# Mutating a minibinder against a sigma-24 subunit

Our target is the RNA polymerase sigma-24 subunit, ECF subfamily, from Desulfitobacteriaceae.

Target sequence: MEIVNRSADLCREENIKVKLAKAGDKAAFCTLIDGHRLALYRVARGILDSDFDAADAIQETVISAYTHIGALNKDEYFKTWLIRILINECKKILRKSRQTIFMETVTDQAVLDHYPSDNAASDFVNRLDWELRQVIVLYYYEDFRVSEIARILRIPQGTVKSRLARARGKLLNLMSVKGEEKDEKR

Starting binder: MRRRRRRLRRRLRRVRDYEAAFEAVRRYEPEHWERLGGDEDLFIRIYLFFRLLEMSGDPDETIERVLESAEEEGNEAFFEFLEEVLDRVE

Co-folded model of the target and the binder:
Amino acid sequence: MEIVNRSADLCREENIKVKLAKAGDKAAFCTLIDGHRLALYRVARGILDSDFDAADAIQETVISAYTHIGALNKDEYFKTWLIRILINECKKILRKSRQTIFMETVTDQAVLDHYPSDNAASDFVNRLDWELRQVIVLYYYEDFRVSEIARILRIPQGTVKSRLARARGKLLNLMSVKGEEKDEKR
Amino acid sequence: MRRRRRRLRRRLRRVRDYEAAFEAVRRYEPEHWERLGGDEDLFIRIYLFFRLLEMSGDPDETIERVLESAEEEGNEAFFEFLEEVLDRVE
Repeated sequence: MEIVNRSADLCREENIKVKLAKAGDKAAFCTLIDGHRLALYRVARGILDSDFDAADAIQETVISAYTHIGALNKDEYFKTWLIRILINECKKILRKSRQTIFMETVTDQAVLDHYPSDNAASDFVNRLDWELRQVIVLYYYEDFRVSEIARILRIPQGTVKSRLARARGKLLNLMSVKGEEKDEKR
Repeated sequence: MRRRRRRLRRRLRRVRDYEAAFEAVRRYEPEHWERLGGDEDLFIRIYLFFRLLEMSGDPDETIERVLESAEEEGNEAFFEFLEEVLDRVE
């Protein structure tokens, strides 16, 4: 029980739980999910505009992960694999919300009422389109490396880098006083 | 280093209005951003840190994770800019 490197020990402990979960150990699976609960929340909430929708996405992610963990090829990729499932669930929710908006096109206010409060003018991440929002949330909220983001999204690393550069440019423009004036003219 | 992180943790826990912190960060002119090493990433990272704290269900965990990560990376500019923002909010 001599632990020399805490980072390596934590990875080793997680890999053990992944193996147990793949063998059907429900308690090991629940412990794995609990260890990633805040990561799931940060990503889901960064992409979705409501705590309610984030909770739905996380719940569906946990169900899907439990069902498919046996297909996980490399145990050390558990986190990126789990986040990829979450991204897909977030996408489904956004599609549903957009379909509801189209059916209620007379009032955009009804869509805003379905998302929790704090639609502060300073929430500029929500003004990014899907492709840019994903990379900003993964890179800045959860500190994924470019290579990990490329794996999660199944896109080339060069594409991740270019999307990050574009997203940073849009955020900087939105965050400036001059950028807020431009938003009104759009 | 441990003392700086501990002190910053305490200051961050005292912030009662993360929207004011957003505004303090946002009002930096682009020229000031460049003087902080010309690092748009640093500016974006600090802004998004306060956004994350505002929406977090566990702000103490978020503070510890982000400060520990910045310390491990040796990101002195992050700590310097964060302190400057906190000085303006407090």

Every structure and outcome here is a computer prediction, with no laboratory measurement behind it.

## Around the target's Y140 and Y141

With the starting binder as our reference, we begin with E40M+R45W. Binder E40 rests against the target's L172, while R45 lies against target Y140 and forms a salt bridge with D143. The mutant is predicted to bind far worse, and cannot be placed reliably on the target. Trading a charge pair for a bulky ring may be the problem, but we cannot separate the two mutations.

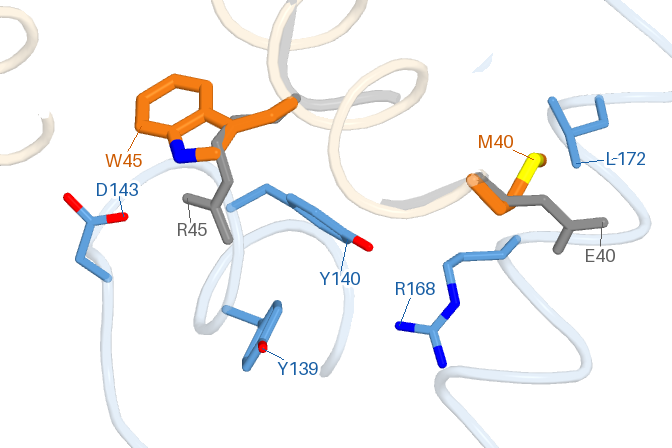
E40M+R45W laid onto the reference pose near target Y140, D143 and L172, with old side chains gray, new ones orange and target residues blue. Only one of the repeated predictions is pictured each time, with dashes for its possible hydrogen bonds; a bond that most other predictions lack is treated as absent in the text.

Next comes R4L+M55F. Binder R4 has no lasting target contact; M55 touches the target's R45 and Y141, and its backbone hydrogen-bonds to Y41. This pair is predicted to be advantageous and becomes the reference. F55 keeps the same partners and L4 gains none, while binder D41 stops packing against target Y140. A rigid ring may suit the flat faces of arginine and tyrosine, though neither mutation is tested alone.

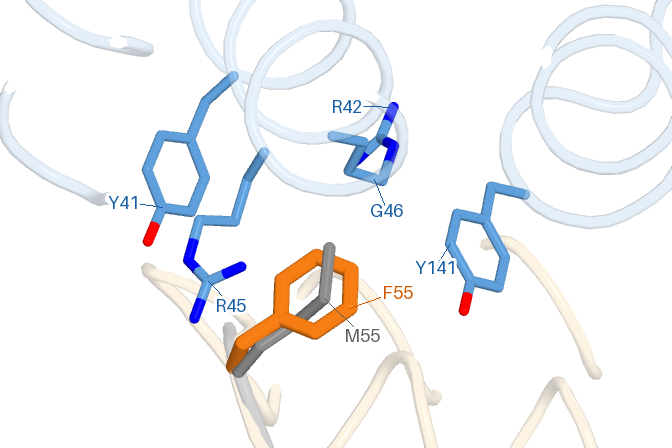
M55F beside target Y41, R45 and Y141.

Now take L48Q, at a binder leucine nestled against the target's Y140 and Y141. It is predicted to be severely damaging, and no dependable binding arrangement emerges. Those rings probably need a nonpolar partner, since burying an amide is costly unless it finds hydrogen bonds.

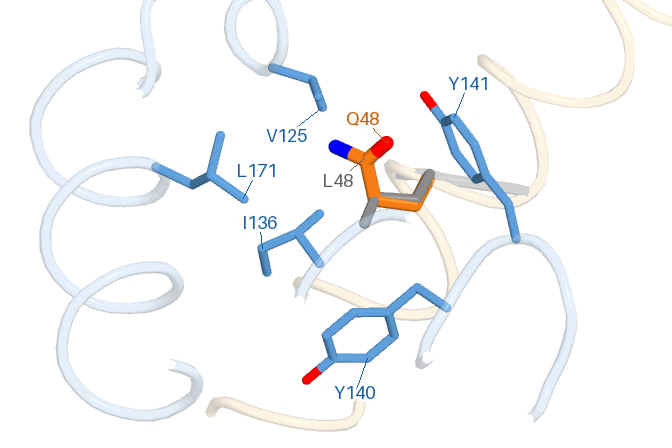
L48Q laid onto the reference pose near target Y140 and Y141.

In F43W+R45L, binder F43 starts against the target's L172 and M175, and R45 against Y140 and D143. Predicted binding is far worse, again without a trustworthy pose. Tryptophan may be too large, or the lost charge may matter: both mutants that replace binder R45 fare badly, but each carries a second mutation.

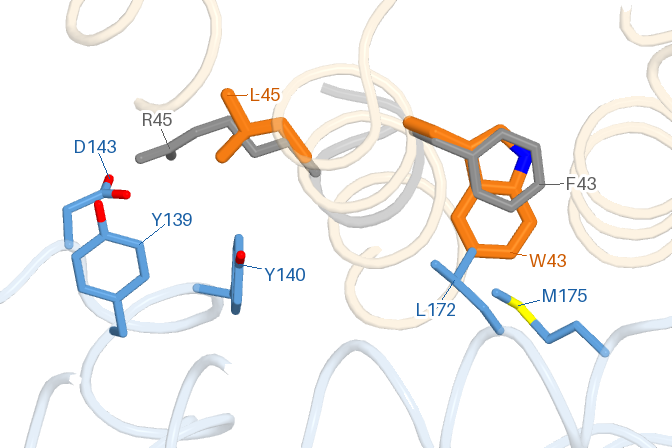
F43W+R45L laid onto the reference pose near target Y140, D143, L172 and M175.

## The target's F124 and M175, then Y41 and R42

What about E29I+Y47F? Binder E29 forms a salt bridge with target K178; Y47 touches F124 and M175 and hydrogen-bonds to the S122 backbone. The mutant is predicted to bind far better, so we carry both mutations forward.

F47 keeps the packing without the hydrogen bond, and I29 just grazes target L172 and M175. Binder W33, E40 and D41 gain packing, while R26 and F43 lose some. This greasy patch may prefer less polar neighbors, but we cannot credit either mutation individually.

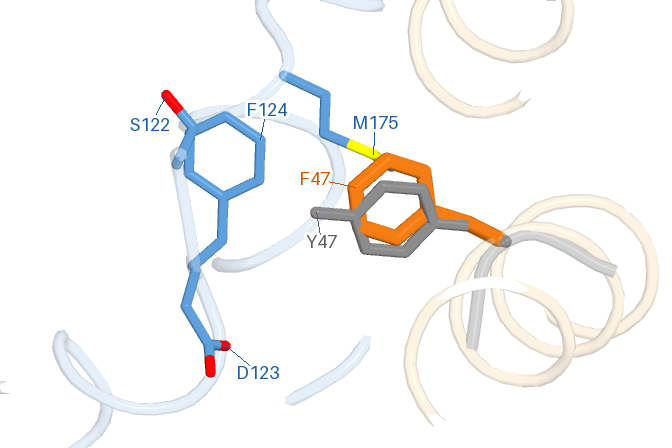
Y47F among target S122, F124 and M175.

L52I+F55L alters two hydrophobic binder residues: L52 touches target R42 and Y141, and F55 touches Y41, R45 and Y141. The combination is predicted to be damaging. I52 no longer reaches R42, and L55 loses both packing and the backbone hydrogen bond with Y41. Shape seems to count here as well as hydrophobicity.

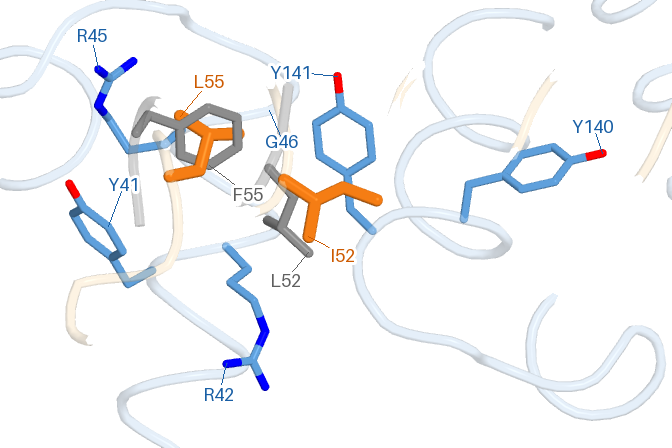
L52I+F55L facing target Y41, R42, R45 and Y141.

## The target's S122 loop and the binder's periphery

Consider R51L+E72K. Binder R51 hydrogen-bonds to the backbone of target S122, and E72 has no regular target partner. We get much worse predicted binding. L51 leans on target A121 and S122, K72 stays unengaged, and binder R45 gains a salt bridge to target D143. I suspect the loss of arginine's charged tip, although K72 could contribute.

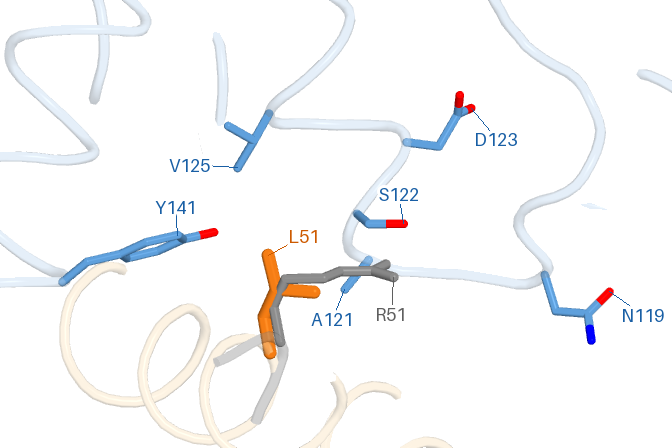
R51L near target A121, S122 and D123.

V89L changes a residue near the binder's C-terminus that makes no steady contact with the target. It is predicted to be tolerated, with binding about the same, and we keep the reference. Leucine finds no partner either, which probably explains the indifference.

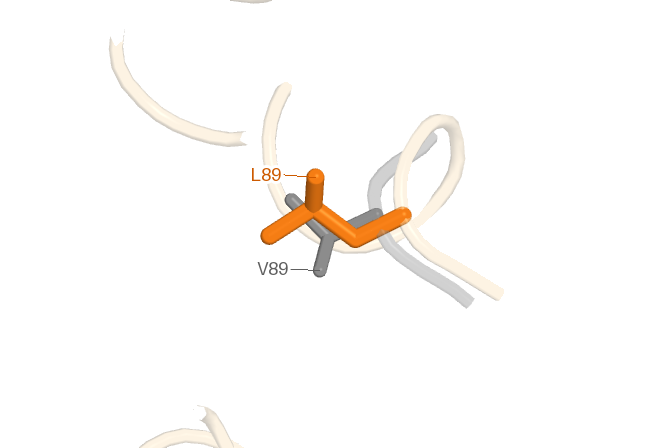
V89L, with no target residue near enough to draw.

In R51N+E61D, binder R51 starts with its bond to target S122, while E61 touches L38 and pairs with R42. This mutant is predicted to bind far worse. D61 retains both interactions. N51 instead touches target A121 and hydrogen-bonds to Y141, and binder F55 loses its bond to target Y41. That points toward position 51, without proving it.

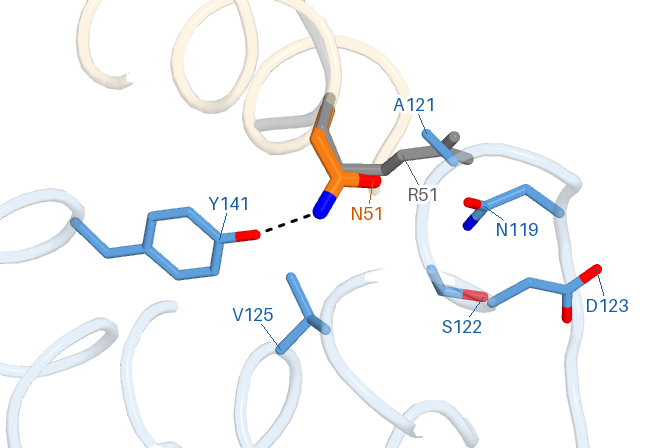
R51N near target A121, S122 and Y141.

R51K+E61Q starts from those same contacts. The pair is predicted to be tolerated, with no real gain, so the reference stands. K51 forms a salt bridge with target D123; Q61 keeps L38 but loses the bridge to R42. Lysine may substitute for arginine through its charge, or a gain and a loss may cancel.

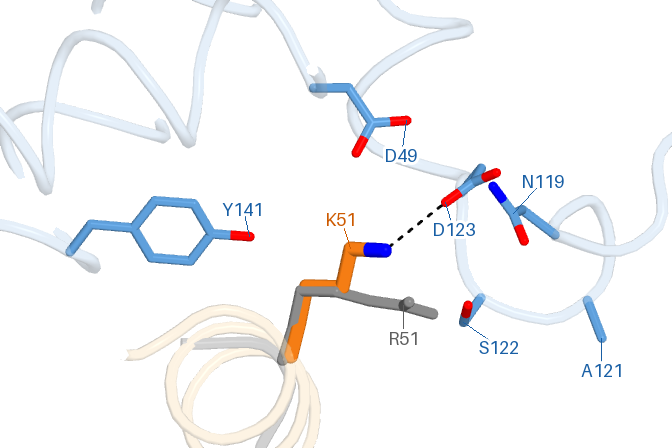
R51K near target D49, S122 and D123.

R51H changes only the binder residue bonded to target S122. Predicted binding is worse. Yet H51 touches target A121, S122 and Y141, and hydrogen-bonds to that tyrosine. Extra contacts apparently cannot compensate when a long, positive side chain becomes a mostly neutral ring.

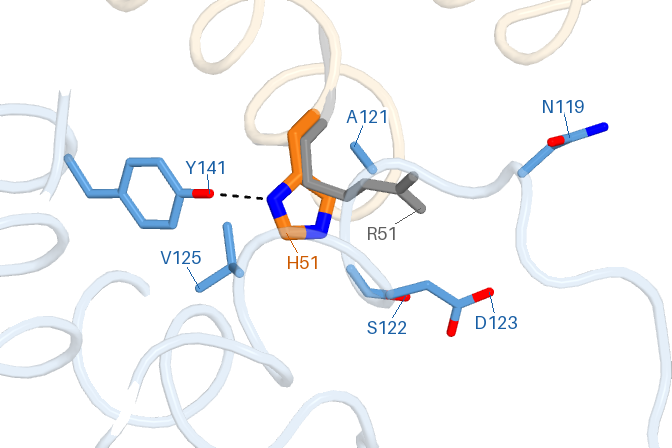
R51H beside target A121, S122 and Y141.

Now H32L, at a position in the binder's second helix with no persistent target contact. It is predicted to bind better and becomes our reference. L32 also stays off the target, but binder F43 regains target L172 and M175, while binder R26, E40 and D41 each lose packing. The effect may be indirect; the contacts offer no clear explanation.

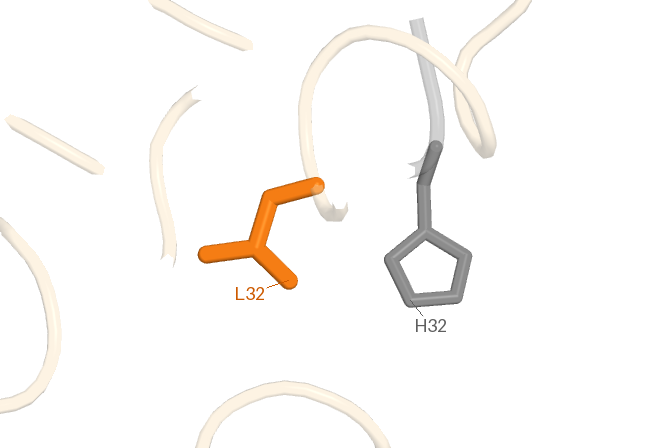
H32L, with the old binder laid onto the new pose and no target residue near enough to draw.

## Along the target's L38 and R42

For L52W+D58L, recall that binder L52 meets target R42 and Y141; D58, in a binder loop, touches target L38. The prediction is that this pair is severely damaging. W52 additionally reaches target Y41 and R45, but L58 disengages and the binder shifts. Binder R51 loses a salt bridge to target D49, and F55 its bond to Y41. Tryptophan may wedge the surfaces out of register, though the loop mutation could also be responsible.

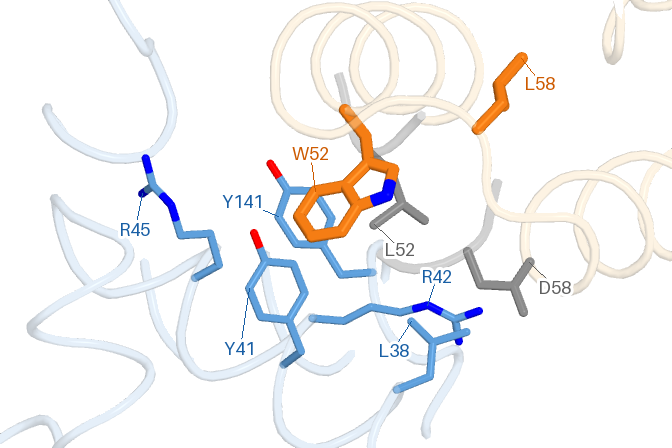
L52W+D58L near target L38, Y41, R42 and Y141.

E61T replaces the binder glutamate that touches target L38 and pairs with R42. This one is predicted to bind worse. T61 holds neither partner; farther away, binder F47 loses target F124 and M175, while I44 picks up M175. Since glutamine is tolerated alongside R51K, reaching L38 may matter more than charge alone.

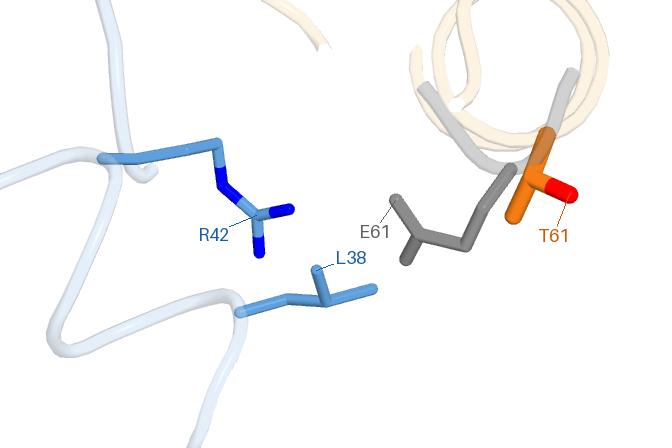
E61T near target L38 and R42.

## Between the target's D49 and D123

Now look at E40K+R51V. Binder E40 touches target L172. In our current reference, R51 forms salt bridges with target D49 and D123 and lies against Y141, close to the target's positive R45. The mutant is predicted to bind far worse. K40 still touches L172, but V51 merely rests against target A121 and S122. The missing bridges are a plausible cause, though the charge reversal at 40 may add to it.

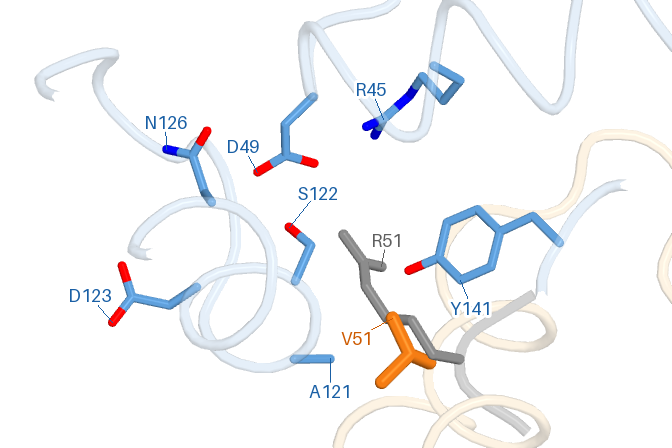
R51V near target D49, A121, S122 and D123.

R51Y puts a tyrosine in place of that same bridging binder arginine. On its own, it is predicted to be severely damaging. Y51 touches target S122 and Y141, both salt bridges vanish, and binder F55 loses its bond to target Y41. Once more, packing seems a poor substitute for positive charge.

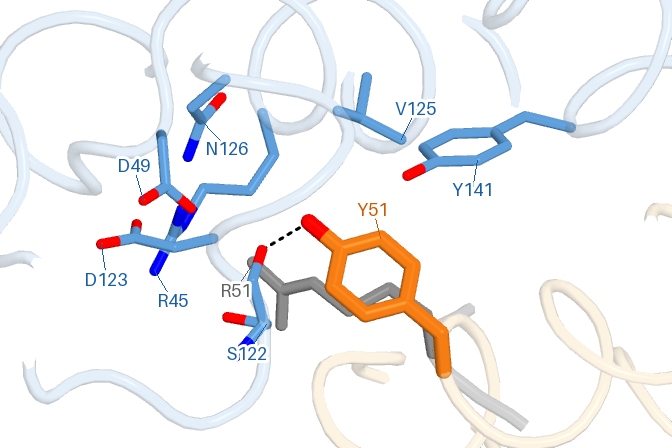
R51Y near target D49, S122, D123 and Y141.

## The whole interface

Our best design carries R4L+E29I+H32L+Y47F+M55F and is predicted to bind far better than the start, with a confidently modelled interface.

Final binder: MRRLRRRLRRRLRRVRDYEAAFEAVRRYIPELWERLGGDEDLFIRIFLFFRLLEFSGDPDETIERVLESAEEEGNEAFFEFLEEVLDRVE

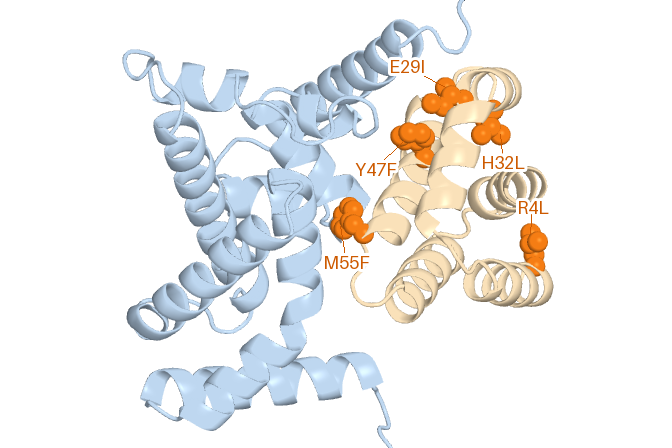
The final complex, with the target pale blue, the binder pale orange and side chains that differ from the start as orange spheres.

So what does this target want? The predictions favor a hydrophobic face on the binder's third helix: F43, I44 and F47 across target F124, L171, L172 and M175, and L48, L52 and F55 along target Y140, Y141, R42 and R45. Leucine at binder position 32 helps without direct contact. I29, F47 and F55 belong to favored pairs, so their individual worth is uncertain.

Around that face, the predictions favor a long, positive side chain at binder position 51, near target D49 and D123; a residue at 61 that reaches target L38; and probably arginine at 45, opposite target D143. They argue against a polar residue at 48 or a neutral one at 51 and, less certainly, against tryptophan at 43 or 52 and reshaping 52 and 55 together. More contacts alone do not mean better predicted binding.